# Tuning an antibody Fv against the ribosomal silencing factor RsfS

The antibody covers a patch of Bacteroidota RsfS where a β-sheet meets a helical stretch. Aromatic and aliphatic side chains fill the middle, with polar and acidic ones around the rim. Every structure and outcome here is computed, with nothing measured at the bench.

Target sequence: MNKNEKITEKTKTAILEGIQKIKGKDITIIDLNTIHYTECGYFIICHGTSSTQVNSIARSVEETVKKETGEDAWHVEGMQNSIWVLLDFGEIVVHVFHQQARQFYNLEELWADAKFIKIDSEN

Starting Fv: VH: EVQLVQSGAEVKKPGSSVKVSCKASGGNFSEAITSWVRQAPGQGLEWMGGIIPLFDETNYAQKFQGRVTITADESTSTAYMELSSLRSEDTAVYYCARSEGPGAPVLGGLDSWGQGTLVTVSS VL: NFMLTQPHSVSESPGKTVTISCTRSSGSILGGYVYWYQQRPGSAPTTVIYRNTERASGVPDRFSGSIDSSSNSASLTISGLKTEDEADYYCQSFDITRMSLVFGGGTKLTVL

The two are predicted to dock like this:
């Protein structure tokens, strides 16, 4: 495992911890490397049941990643409304949806040919 | 079948604002994404922003952030686009357009277009 | 946002085939579906291709869309050209990191 893979795994772990602290639901990792996508390696997708929870999950992810890796997000979108928040960490892009919006936008369908990894939210 | 009918042409002075309406008939207005696209004379299509009334969620193109406001009135099935601080280069035809229906990828393509509204900005 | 680059104009004779390219400047063309619109003079645009390859209802099968990931581009191909195909054509995709739509610059198709 090279140095960049270790950093990515550390960032991924911090993201998952940040989501789980606020009880983000239905955590799904999309491994974009399995389809030779070159812009980033992973999407991490979850949802909250209210815009307040979505906002809290997103802030928890930012704080946990900063604490564990020293990284800030390169770009953040959607925080004001907290219906769909995107946090861009370069190799990993995090999507935090309101529950209704996740089903409606159906972002996962765009990447259906990639490998999906479901994370048990109760662990 | 969705029909989009826009308000009539307008002549405006520099520094003023314009508000264009787009009344939808057919379909589910609350769950439809309504986008605004403009086209200056002899130029291409330029996305300005969009709204989904269900979540009261708006997204704006960076170029128009701070000058454009998009709103919706569910009781009349009408979307509005207001552009402020008008300049001569804002002279264009302004279209409303509806995204393809539910289950489509997020902010997908546009499948119904209004007739267009000419806004002329001149002194 | 990335840019979608199209040729400014293309022309071809009736009955022939034309291909209009749409090249994404940064990020992958696979990062969002590509849509194609036809706009005749004085009219609003209409959708001819959605989700890369799917023809809109009523669009003849001589219109086809494709993706070439190696050139980072999408293409609209029109075979059996007819004079009624003369129009402006726009590609459009979605920039997920900016939550915004992006249009190509447009291509004027002339049927000579």
């Amino acid at each position: 495992m090279n140095k960049n893979e270790k950093i990515t795994e550390k960032t991924k772990t911090a993201i998952l911890e940040g989501i789980q602290k606020i009880k983000g639901k239905d955590i799904t990792i999309i491994d974009l490397n399995t389809i030779h996508y070159t812009e980033c390696g992973y999407f991490i997708i979850c949802h909250g049941t209210s815009s307040t929870q979505v906002n809290s999950i997103a802030r928890s992810v930012e704080e946990t990643v900063k604490k564990e890796t020293g990284e800030d997000a390169w770009h953040v979108e959607g925080m004001q409304n907290s219906i769909w928040v995107l946090l861009d960490f370069g190799e990993i892009v995090v999507h935090v949806f309101h529950q209704q919006a996740r089903q409606f936008y159906n972002l996962e369908e765009l990447w259906a040919d990639a490998k999906f990894i479901k994370i048990d939210s109760e662990n | 079948e969705v029909q989009l009918v826009q308000s009539g042409a307008e002549v405006k002075k520099p520094g003023s604002s314009v508000k264009v309406s787009c009344k939808a008939s057919g379909g589910n207005f609350s769950e439809a994404i309504t986008s605004w696209v403009r086209q200056a004379p002899g130029q291409g299509l330029e996305w300005m922003g969009g709204i989904i009334p269900l979540f009261d969620e708006t997204n704006y193109a960076q170029k128009f952030q701070g000058r454009v406001t998009i709103t919706a009135d569910e009781s009349t099935s009408t979307a509005y686009m207001e552009l402020s601080s008008l300049r001569s280069e804002d002279t264009a035809v302004y279209y409303c357009a509806r995204s393809e229906g539910p289950g489509a990828p997020v902010l997908g393509g546009l499948d119904s277009w209004g007739q267009g509204t000419l806004v002329t900005v001149s002194s | 946002n990335f840019m979608l680059t199209q040729p400014h104009s293309v022309s071809e004779s009736p009955g022939k085939t034309v291909t209009i390219s749409c090249t994404r400047s940064s990020g992958s063309i696979l990062g969002g579906y590509v849509y194609w619109y036809q706009q005749r003079p004085g009219s609003a645009p209409t959708t001819v291709i959605y989700r890369n390859t799917e023809r809109a209802s009523g669009v003849p099968d001589r219109f086809s869309g494709s993706i070439d990931s190696s050139s980072n581009s999408a293409s609209l191909t029109i075979s059996g050209l007819k004079t009624e195909d003369e129009a402006d054509y726009y590609c459009q995709s979605f920039d997920i990191t900016r939550m915004s739509l992006v249009f190509g610059g447009g291509t004027k198709l002339t049927v000579l």

Numbering runs sequentially along each chain, without an antibody scheme. Initially, CDR-H2 lies over target Ile83 and Phe104, CDR-H3 meets target Trp84 and Tyr105, CDR-L3 rests on the sheet, and CDR-L1 reaches target Tyr37, Glu39 and Leu110. Each candidate is built on and compared with the incumbent, the best design so far.

## Heavy-chain p.Phe55Met and light-chain p.Gly31Thr

With heavy-chain p.Phe55Met and light-chain p.Gly31Thr, the Fv is predicted to bind far worse. In CDR-H2, Phe55 nestles among target Ile83, Gln100, Ala101 and Phe104, while CDR-L1 Gly31 grazes target Tyr37, Leu110 and Trp111. The candidate cannot be placed reliably, so losing the ring and crowding the glycine site are only possible explanations.

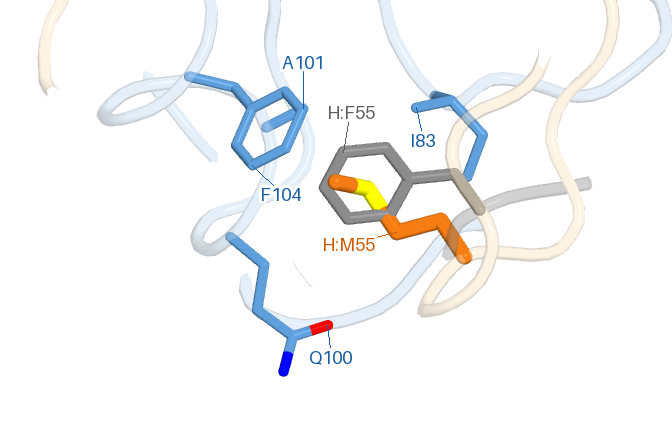
Heavy-chain p.Phe55Met, old side chain gray and new orange, with target Ile83, Gln100, Ala101 and Phe104 in blue. These views use one predicted model apiece and draw its polar contacts as dashes; the text counts only contacts that most of the models share.

## Heavy-chain p.Glu31Arg and p.Leu107Asp

Heavy-chain p.Glu31Arg and p.Leu107Asp make predicted binding much worse. The original residues, in CDR-H1 and CDR-H3, only brush target Phe104 and Tyr105 respectively. No dependable structure emerges, though a carboxylate replacing leucine beside an aromatic surface could be costly to desolvate.

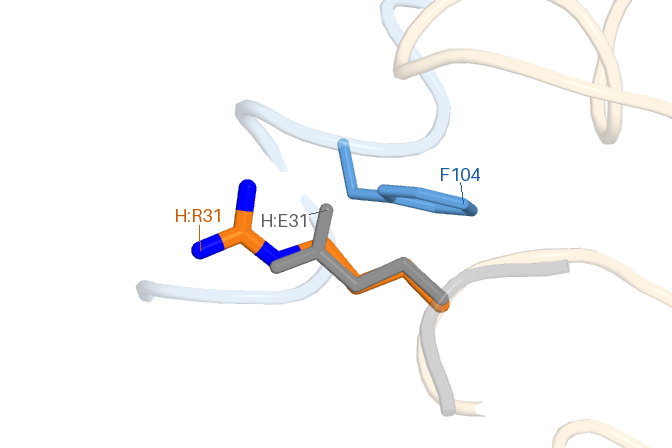
Heavy-chain p.Glu31Arg, overlaid on the incumbent's pose beside target Phe104.

## Light-chain p.Tyr33Asp and p.Ile96Val

The candidate carrying light-chain p.Tyr33Asp and p.Ile96Val is predicted to bind worse. CDR-L1 Tyr33 leans on target Leu110, and CDR-L3 Ile96 fits against target Trp84, His95 and Leu107. Both changes remove nonpolar surface from these contacts, a plausible cost, although the new arrangement is uncertain.

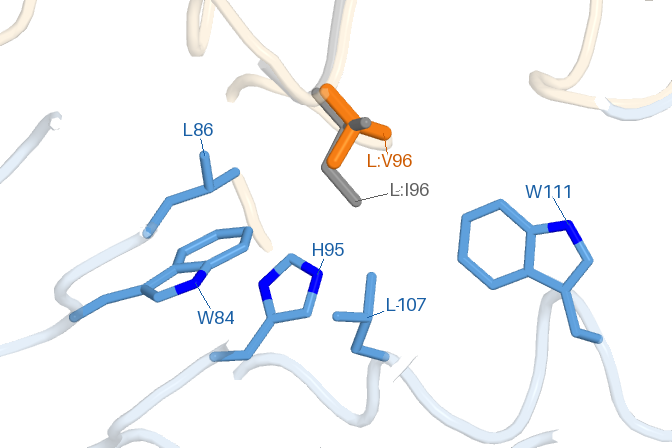
Light-chain p.Ile96Val among target Trp84, Leu86, His95, Leu107 and Trp111.

## Heavy-chain p.Val106Leu and light-chain p.Met99Lys

Combining heavy-chain p.Val106Leu with light-chain p.Met99Lys gives an Fv predicted to bind better, and both are kept. The longer CDR-H3 side chain shifts from target Trp84 and Tyr105 to target Leu107 and Leu110. In CDR-L3, methionine lies against target Glu77 and Trp84. Lysine, a hydrocarbon stem with a polar tip, retains the Trp84 contact and adds a hydrogen bond to its backbone.

Elsewhere, light-chain Ser26, Leu30 and Asn72 pick up target Glu39, Trp111 and Tyr37 respectively, while CDR-L3 loosens from target His75 and heavy-chain Glu57 leaves target Ile83. Neither change can claim the gain alone.

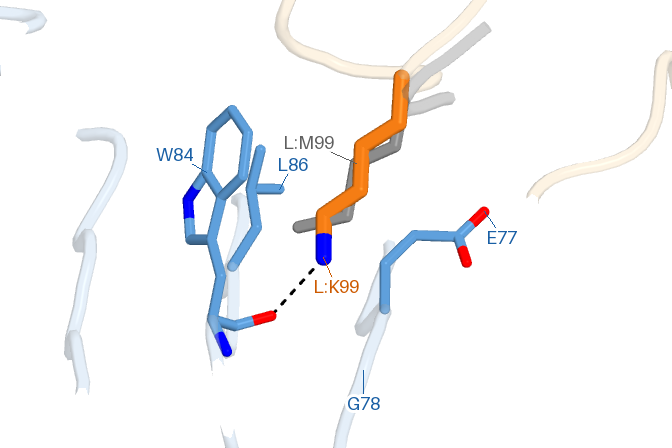
Light-chain p.Met99Lys beside target Glu77, Gly78, Trp84 and Leu86.

## Heavy-chain p.Phe55Ile and light-chain p.Arg98Leu

After heavy-chain p.Phe55Ile and light-chain p.Arg98Leu, predicted binding is far worse. The incumbent's Phe55 now also reaches target Tyr105, whereas CDR-L3 Arg98 merely skims target His75. That makes the lost ring the likelier culprit, but there is no trustworthy model to check.

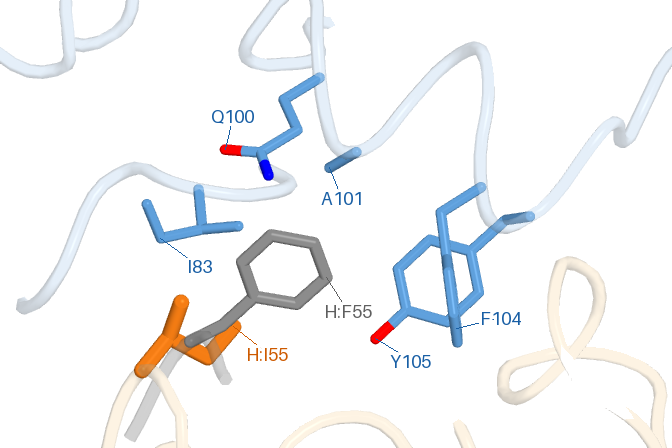
Heavy-chain p.Phe55Ile on the incumbent's pose, with target Ile83, Gln100, Ala101, Phe104 and Tyr105.

## Heavy-chain p.Phe55Tyr and light-chain p.Ser28Asn

Heavy-chain p.Phe55Tyr with light-chain p.Ser28Asn is predicted to bind much worse. Tyrosine preserves the ring, but its hydroxyl may not fit the niche beside target Ile83 and Ala101. In CDR-L1, Ser28 touches target Thr38 and shares a main-chain hydrogen bond with target Tyr37, which asparagine might disturb. The placement is too uncertain to decide.

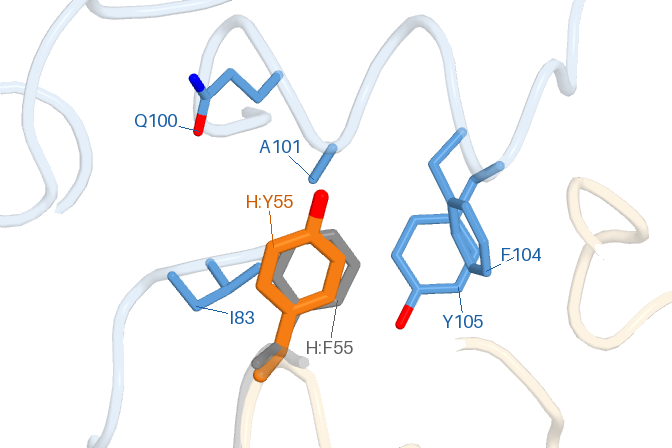
Heavy-chain p.Phe55Tyr with target Ile83, Gln100, Ala101, Phe104 and Tyr105.

## Heavy-chain p.Ile52Leu and light-chain p.Ser26Asn

The candidate with heavy-chain p.Ile52Leu and light-chain p.Ser26Asn is predicted to bind better and becomes the incumbent. In CDR-H2, isoleucine contacts target Phe104, while leucine, branching farther out, spans both Phe104 and Tyr105. Heavy-chain Glu31 and Leu54 also close onto target Phe104, and heavy-chain Glu57 regains target Ile83.

On the light-chain side, Asn26 gives up serine's hydrogen bond to target Glu39, Ser28 and Ser70 lose theirs to target Tyr37, and Leu30 leaves target Trp111. Fuller coverage of the aromatic pair may outweigh those losses.

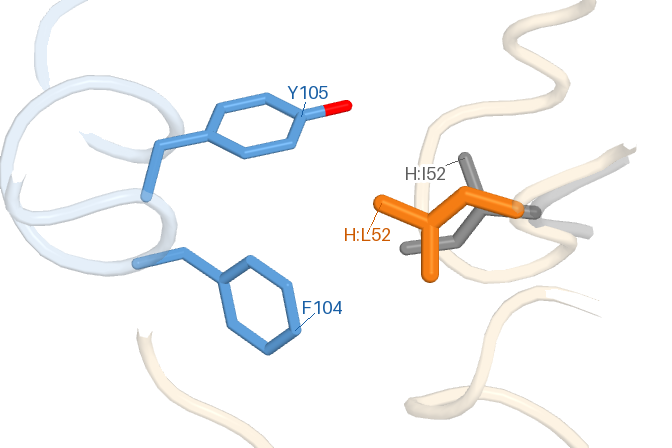
Heavy-chain p.Ile52Leu beside target Phe104 and Tyr105.

## Heavy-chain p.Pro105His and p.Leu106Val

Heavy-chain p.Pro105His and p.Leu106Val yield better predicted binding, and both carry forward. Proline has no lasting contact, and histidine only grazes target Leu110. The restored valine rests on target Tyr105, as the incumbent's leucine does, while heavy-chain Glu57 slips off target Ile83. These contacts do not explain the gain; perhaps removing proline lets CDR-H3 settle more comfortably.

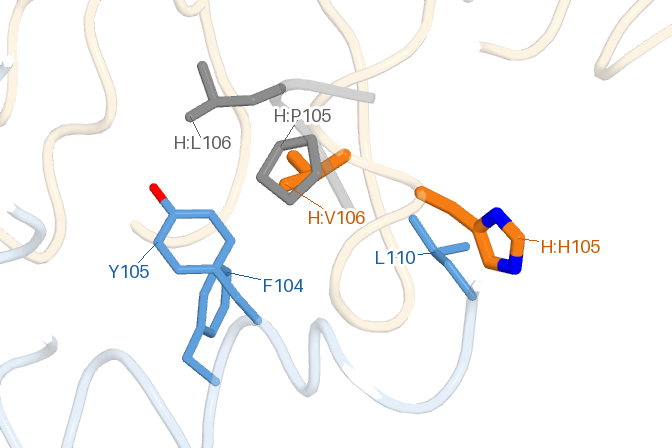
Heavy-chain p.Leu106Val and p.Pro105His near target Phe104, Tyr105 and Leu110, with the old binder overlaid on the new pose.

## Heavy-chain p.Gly103Lys and p.Val106Thr

With heavy-chain p.Gly103Lys and p.Val106Thr, the Fv is predicted to bind worse. CDR-H3 Gly103 skims target Phe104 and Tyr105. Lysine hydrogen-bonds to the Phe104 backbone, and heavy-chain Pro102 also meets that residue. However, threonine loses valine's hold on target Tyr105, and light-chain Ile96 leaves target His95. The added bond apparently cannot repay the lost packing.

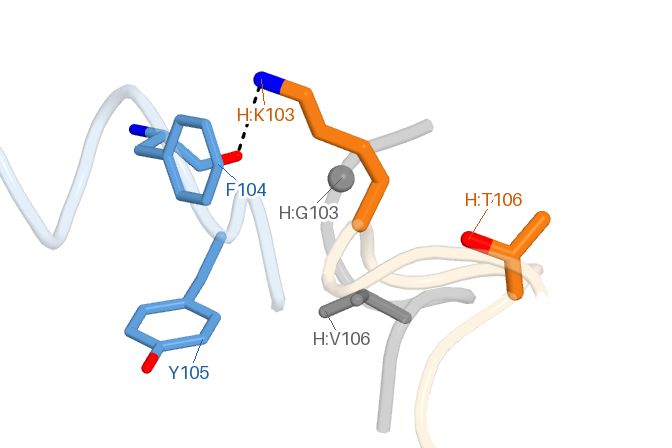
Heavy-chain p.Gly103Lys and p.Val106Thr beside target Phe104 and Tyr105.

## Heavy-chain p.Gly103Leu and p.Leu107Tyr

Heavy-chain p.Gly103Leu plus p.Leu107Tyr is predicted to bind far worse. The new leucine finds no stable partner, and heavy-chain position 107 trades target Trp84 and Tyr105 for target Leu107 and Leu110. Heavy-chain His105 gains target Phe104 and Tyr105, but heavy-chain Ala104 loses its main-chain hydrogen bond with target Tyr105 and its contact with target Leu107. Heavy-chain Phe55 also leaves target Gln100. The extra bulk seems to displace CDR-H3.

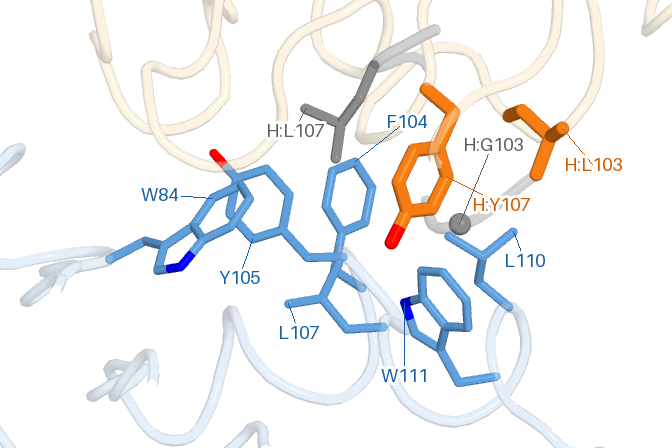
Heavy-chain p.Leu107Tyr and p.Gly103Leu with target Trp84, Phe104, Tyr105, Leu107, Leu110 and Trp111.

## Heavy-chain p.Gly103Phe and p.Leu107Tyr

Pairing heavy-chain p.Gly103Phe with p.Leu107Tyr leaves predicted binding much worse. Two new rings may overcrowd the loop where it meets target Trp84, Phe104 and Tyr105, though no convincing complex forms to show it.

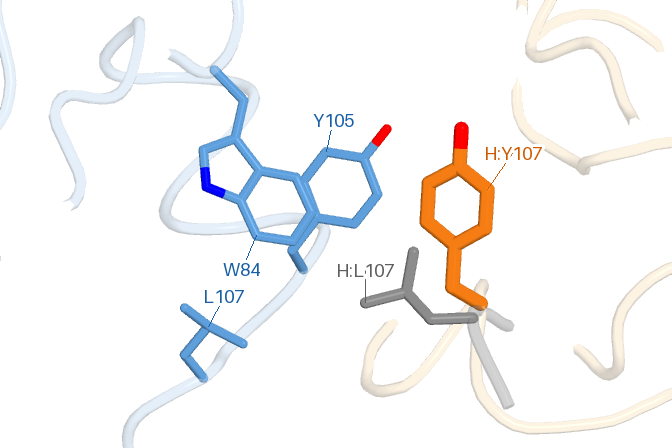
Heavy-chain p.Leu107Tyr with target Trp84, Tyr105 and Leu107.

## Heavy-chain p.Leu54Ile and p.Gly109Ala

Heavy-chain p.Leu54Ile and p.Gly109Ala leave predicted binding essentially unchanged, so the incumbent stays. Isoleucine drops leucine's contact with target Phe104, heavy-chain Glu57 recovers target Ile83, and CDR-H3 position 109 has no lasting contact either way. The Leu54 contact looks dispensable, or readily offset.

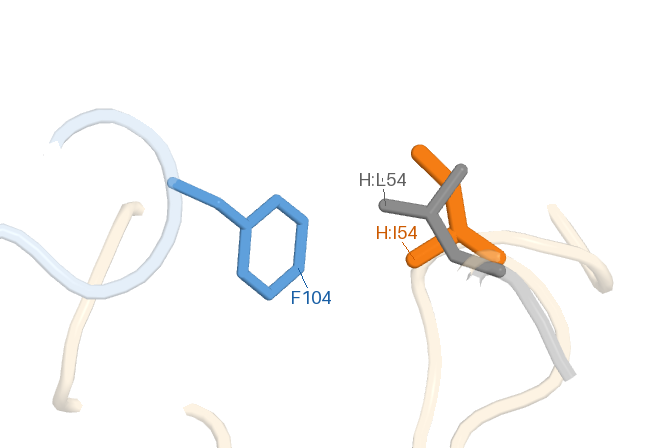
Heavy-chain p.Leu54Ile near target Phe104.

## Heavy-chain p.His105Gly and light-chain p.Ile96Trp

An Fv bearing heavy-chain p.His105Gly and light-chain p.Ile96Trp is predicted to bind worse. Tryptophan keeps isoleucine's contacts with target Trp84 and Leu107 but exchanges target Phe43 and His95 for Leu110 and Trp111, as if too large to seat against the sheet. Glycine loses histidine's faint touch on target Leu110 and may loosen CDR-H3, whose Ala104 leaves target Leu107.

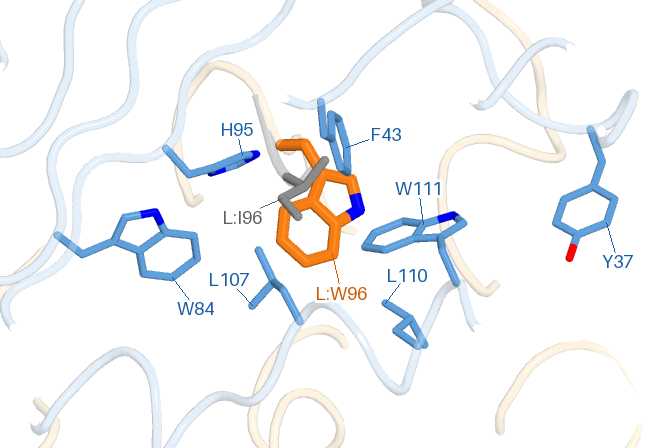
Light-chain p.Ile96Trp with target Phe43, Trp84, His95, Leu107, Leu110 and Trp111.

## Heavy-chain p.Phe55Leu and light-chain p.Ile96Glu

Heavy-chain p.Phe55Leu and light-chain p.Ile96Glu together give far worse predicted binding. One removes the ring beside target Ile83 and Phe104, and the other puts a charge where isoleucine meets target Phe43, Trp84 and Leu107. Either could hurt, and the resulting geometry is unresolved.

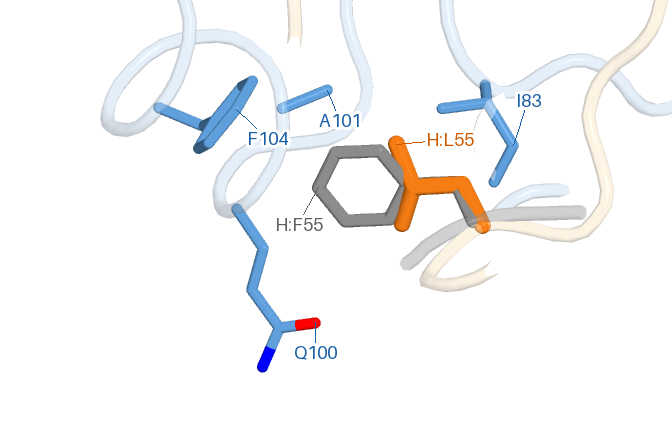
Heavy-chain p.Phe55Leu on the incumbent's pose, with target Ile83, Gln100, Ala101 and Phe104.

## Heavy-chain p.Glu57Met and light-chain p.Lys99Met

The candidate with heavy-chain p.Glu57Met and light-chain p.Lys99Met is predicted to bind about equally well and is not adopted. In CDR-H2, a hydrogen bond to target Tyr105 gives way to packing against target Trp84 and Tyr105. In CDR-L3, methionine loses lysine's bond to the target backbone but still covers target Glu77, Trp84 and Leu86. Added nonpolar contact may balance the lost bonds.

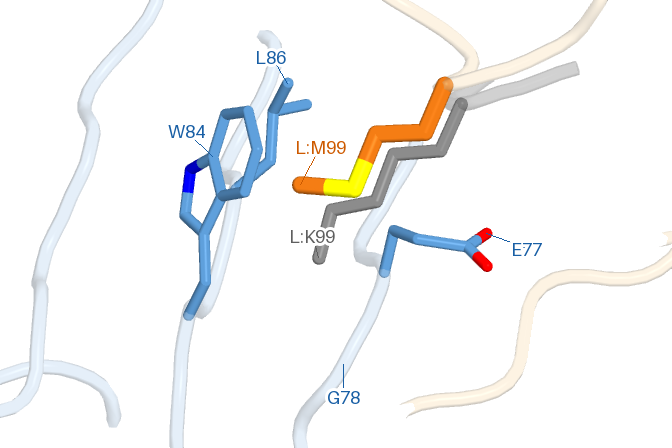
Light-chain p.Lys99Met beside target Glu77, Gly78, Trp84 and Leu86.

## Heavy-chain p.Gly103Ile and light-chain p.Arg98Asn

With heavy-chain p.Gly103Ile and light-chain p.Arg98Asn, the Fv is predicted to bind much worse. Isoleucine presses against target Tyr105, but neighbouring heavy-chain Ala104 loses its main-chain bond to that residue and its contacts with target Leu107 and Leu110. The incumbent's Arg98 lies along target His75 and forms a salt bridge with target Asp88, whereas the shorter, neutral asparagine scarcely reaches His75. Both losses may contribute.

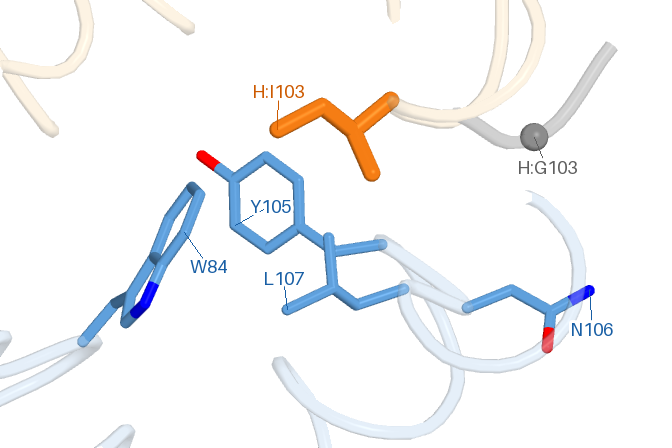
Heavy-chain p.Gly103Ile near target Trp84, Tyr105, Asn106 and Leu107, with the old binder overlaid on the new pose.

## The resulting Fv

The best design is the incumbent formed by heavy-chain p.Pro105His and p.Leu106Val: VH: EVQLVQSGAEVKKPGSSVKVSCKASGGNFSEAITSWVRQAPGQGLEWMGGILPLFDETNYAQKFQGRVTITADESTSTAYMELSSLRSEDTAVYYCARSEGPGAHVLGGLDSWGQGTLVTVSS VL: NFMLTQPHSVSESPGKTVTISCTRSNGSILGGYVYWYQQRPGSAPTTVIYRNTERASGVPDRFSGSIDSSSNSASLTISGLKTEDEADYYCQSFDITRKSLVFGGGTKLTVL

It differs from the start by heavy-chain p.Ile52Leu and p.Pro105His and light-chain p.Ser26Asn and p.Met99Lys. It is predicted to bind far better than the starting Fv, with moderate confidence in the modelled interface.

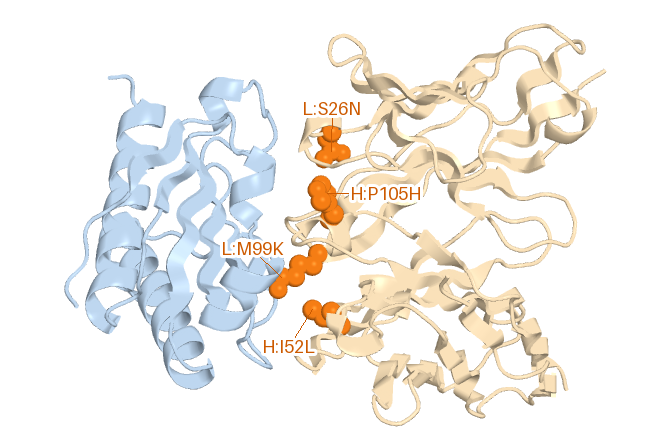
The final complex, with the target pale blue, the Fv pale orange and side chains that differ from the start as orange spheres.

## What RsfS wants from a binder

Because the changes come in pairs, preferences at single positions are inferences. The predictions favor hydrophobic cover for target Phe104 and Tyr105, supplied by heavy-chain Leu52, Phe55, Val106 and Leu107. They also favor glycine at heavy-chain 103, probably because it lets the neighbouring Ala104 sit close and pair with the backbone of target Tyr105.

Over the sheet, they favor isoleucine at light-chain 96, a long side chain such as lysine or methionine at light-chain 99 across target Trp84, and light-chain Arg98 reaching target Asp88. Light-chain Tyr33 covers target Leu110, and light-chain Arg24 pairs with target Glu39 at the rim. Heavy-chain 54 and 57 appear more forgiving.

The changes to avoid, on these predictions, are replacing heavy-chain Phe55 even with tyrosine, adding bulk at heavy-chain 103 or 107, resizing light-chain Ile96, and putting carboxylates against the hydrophobic centre of the patch.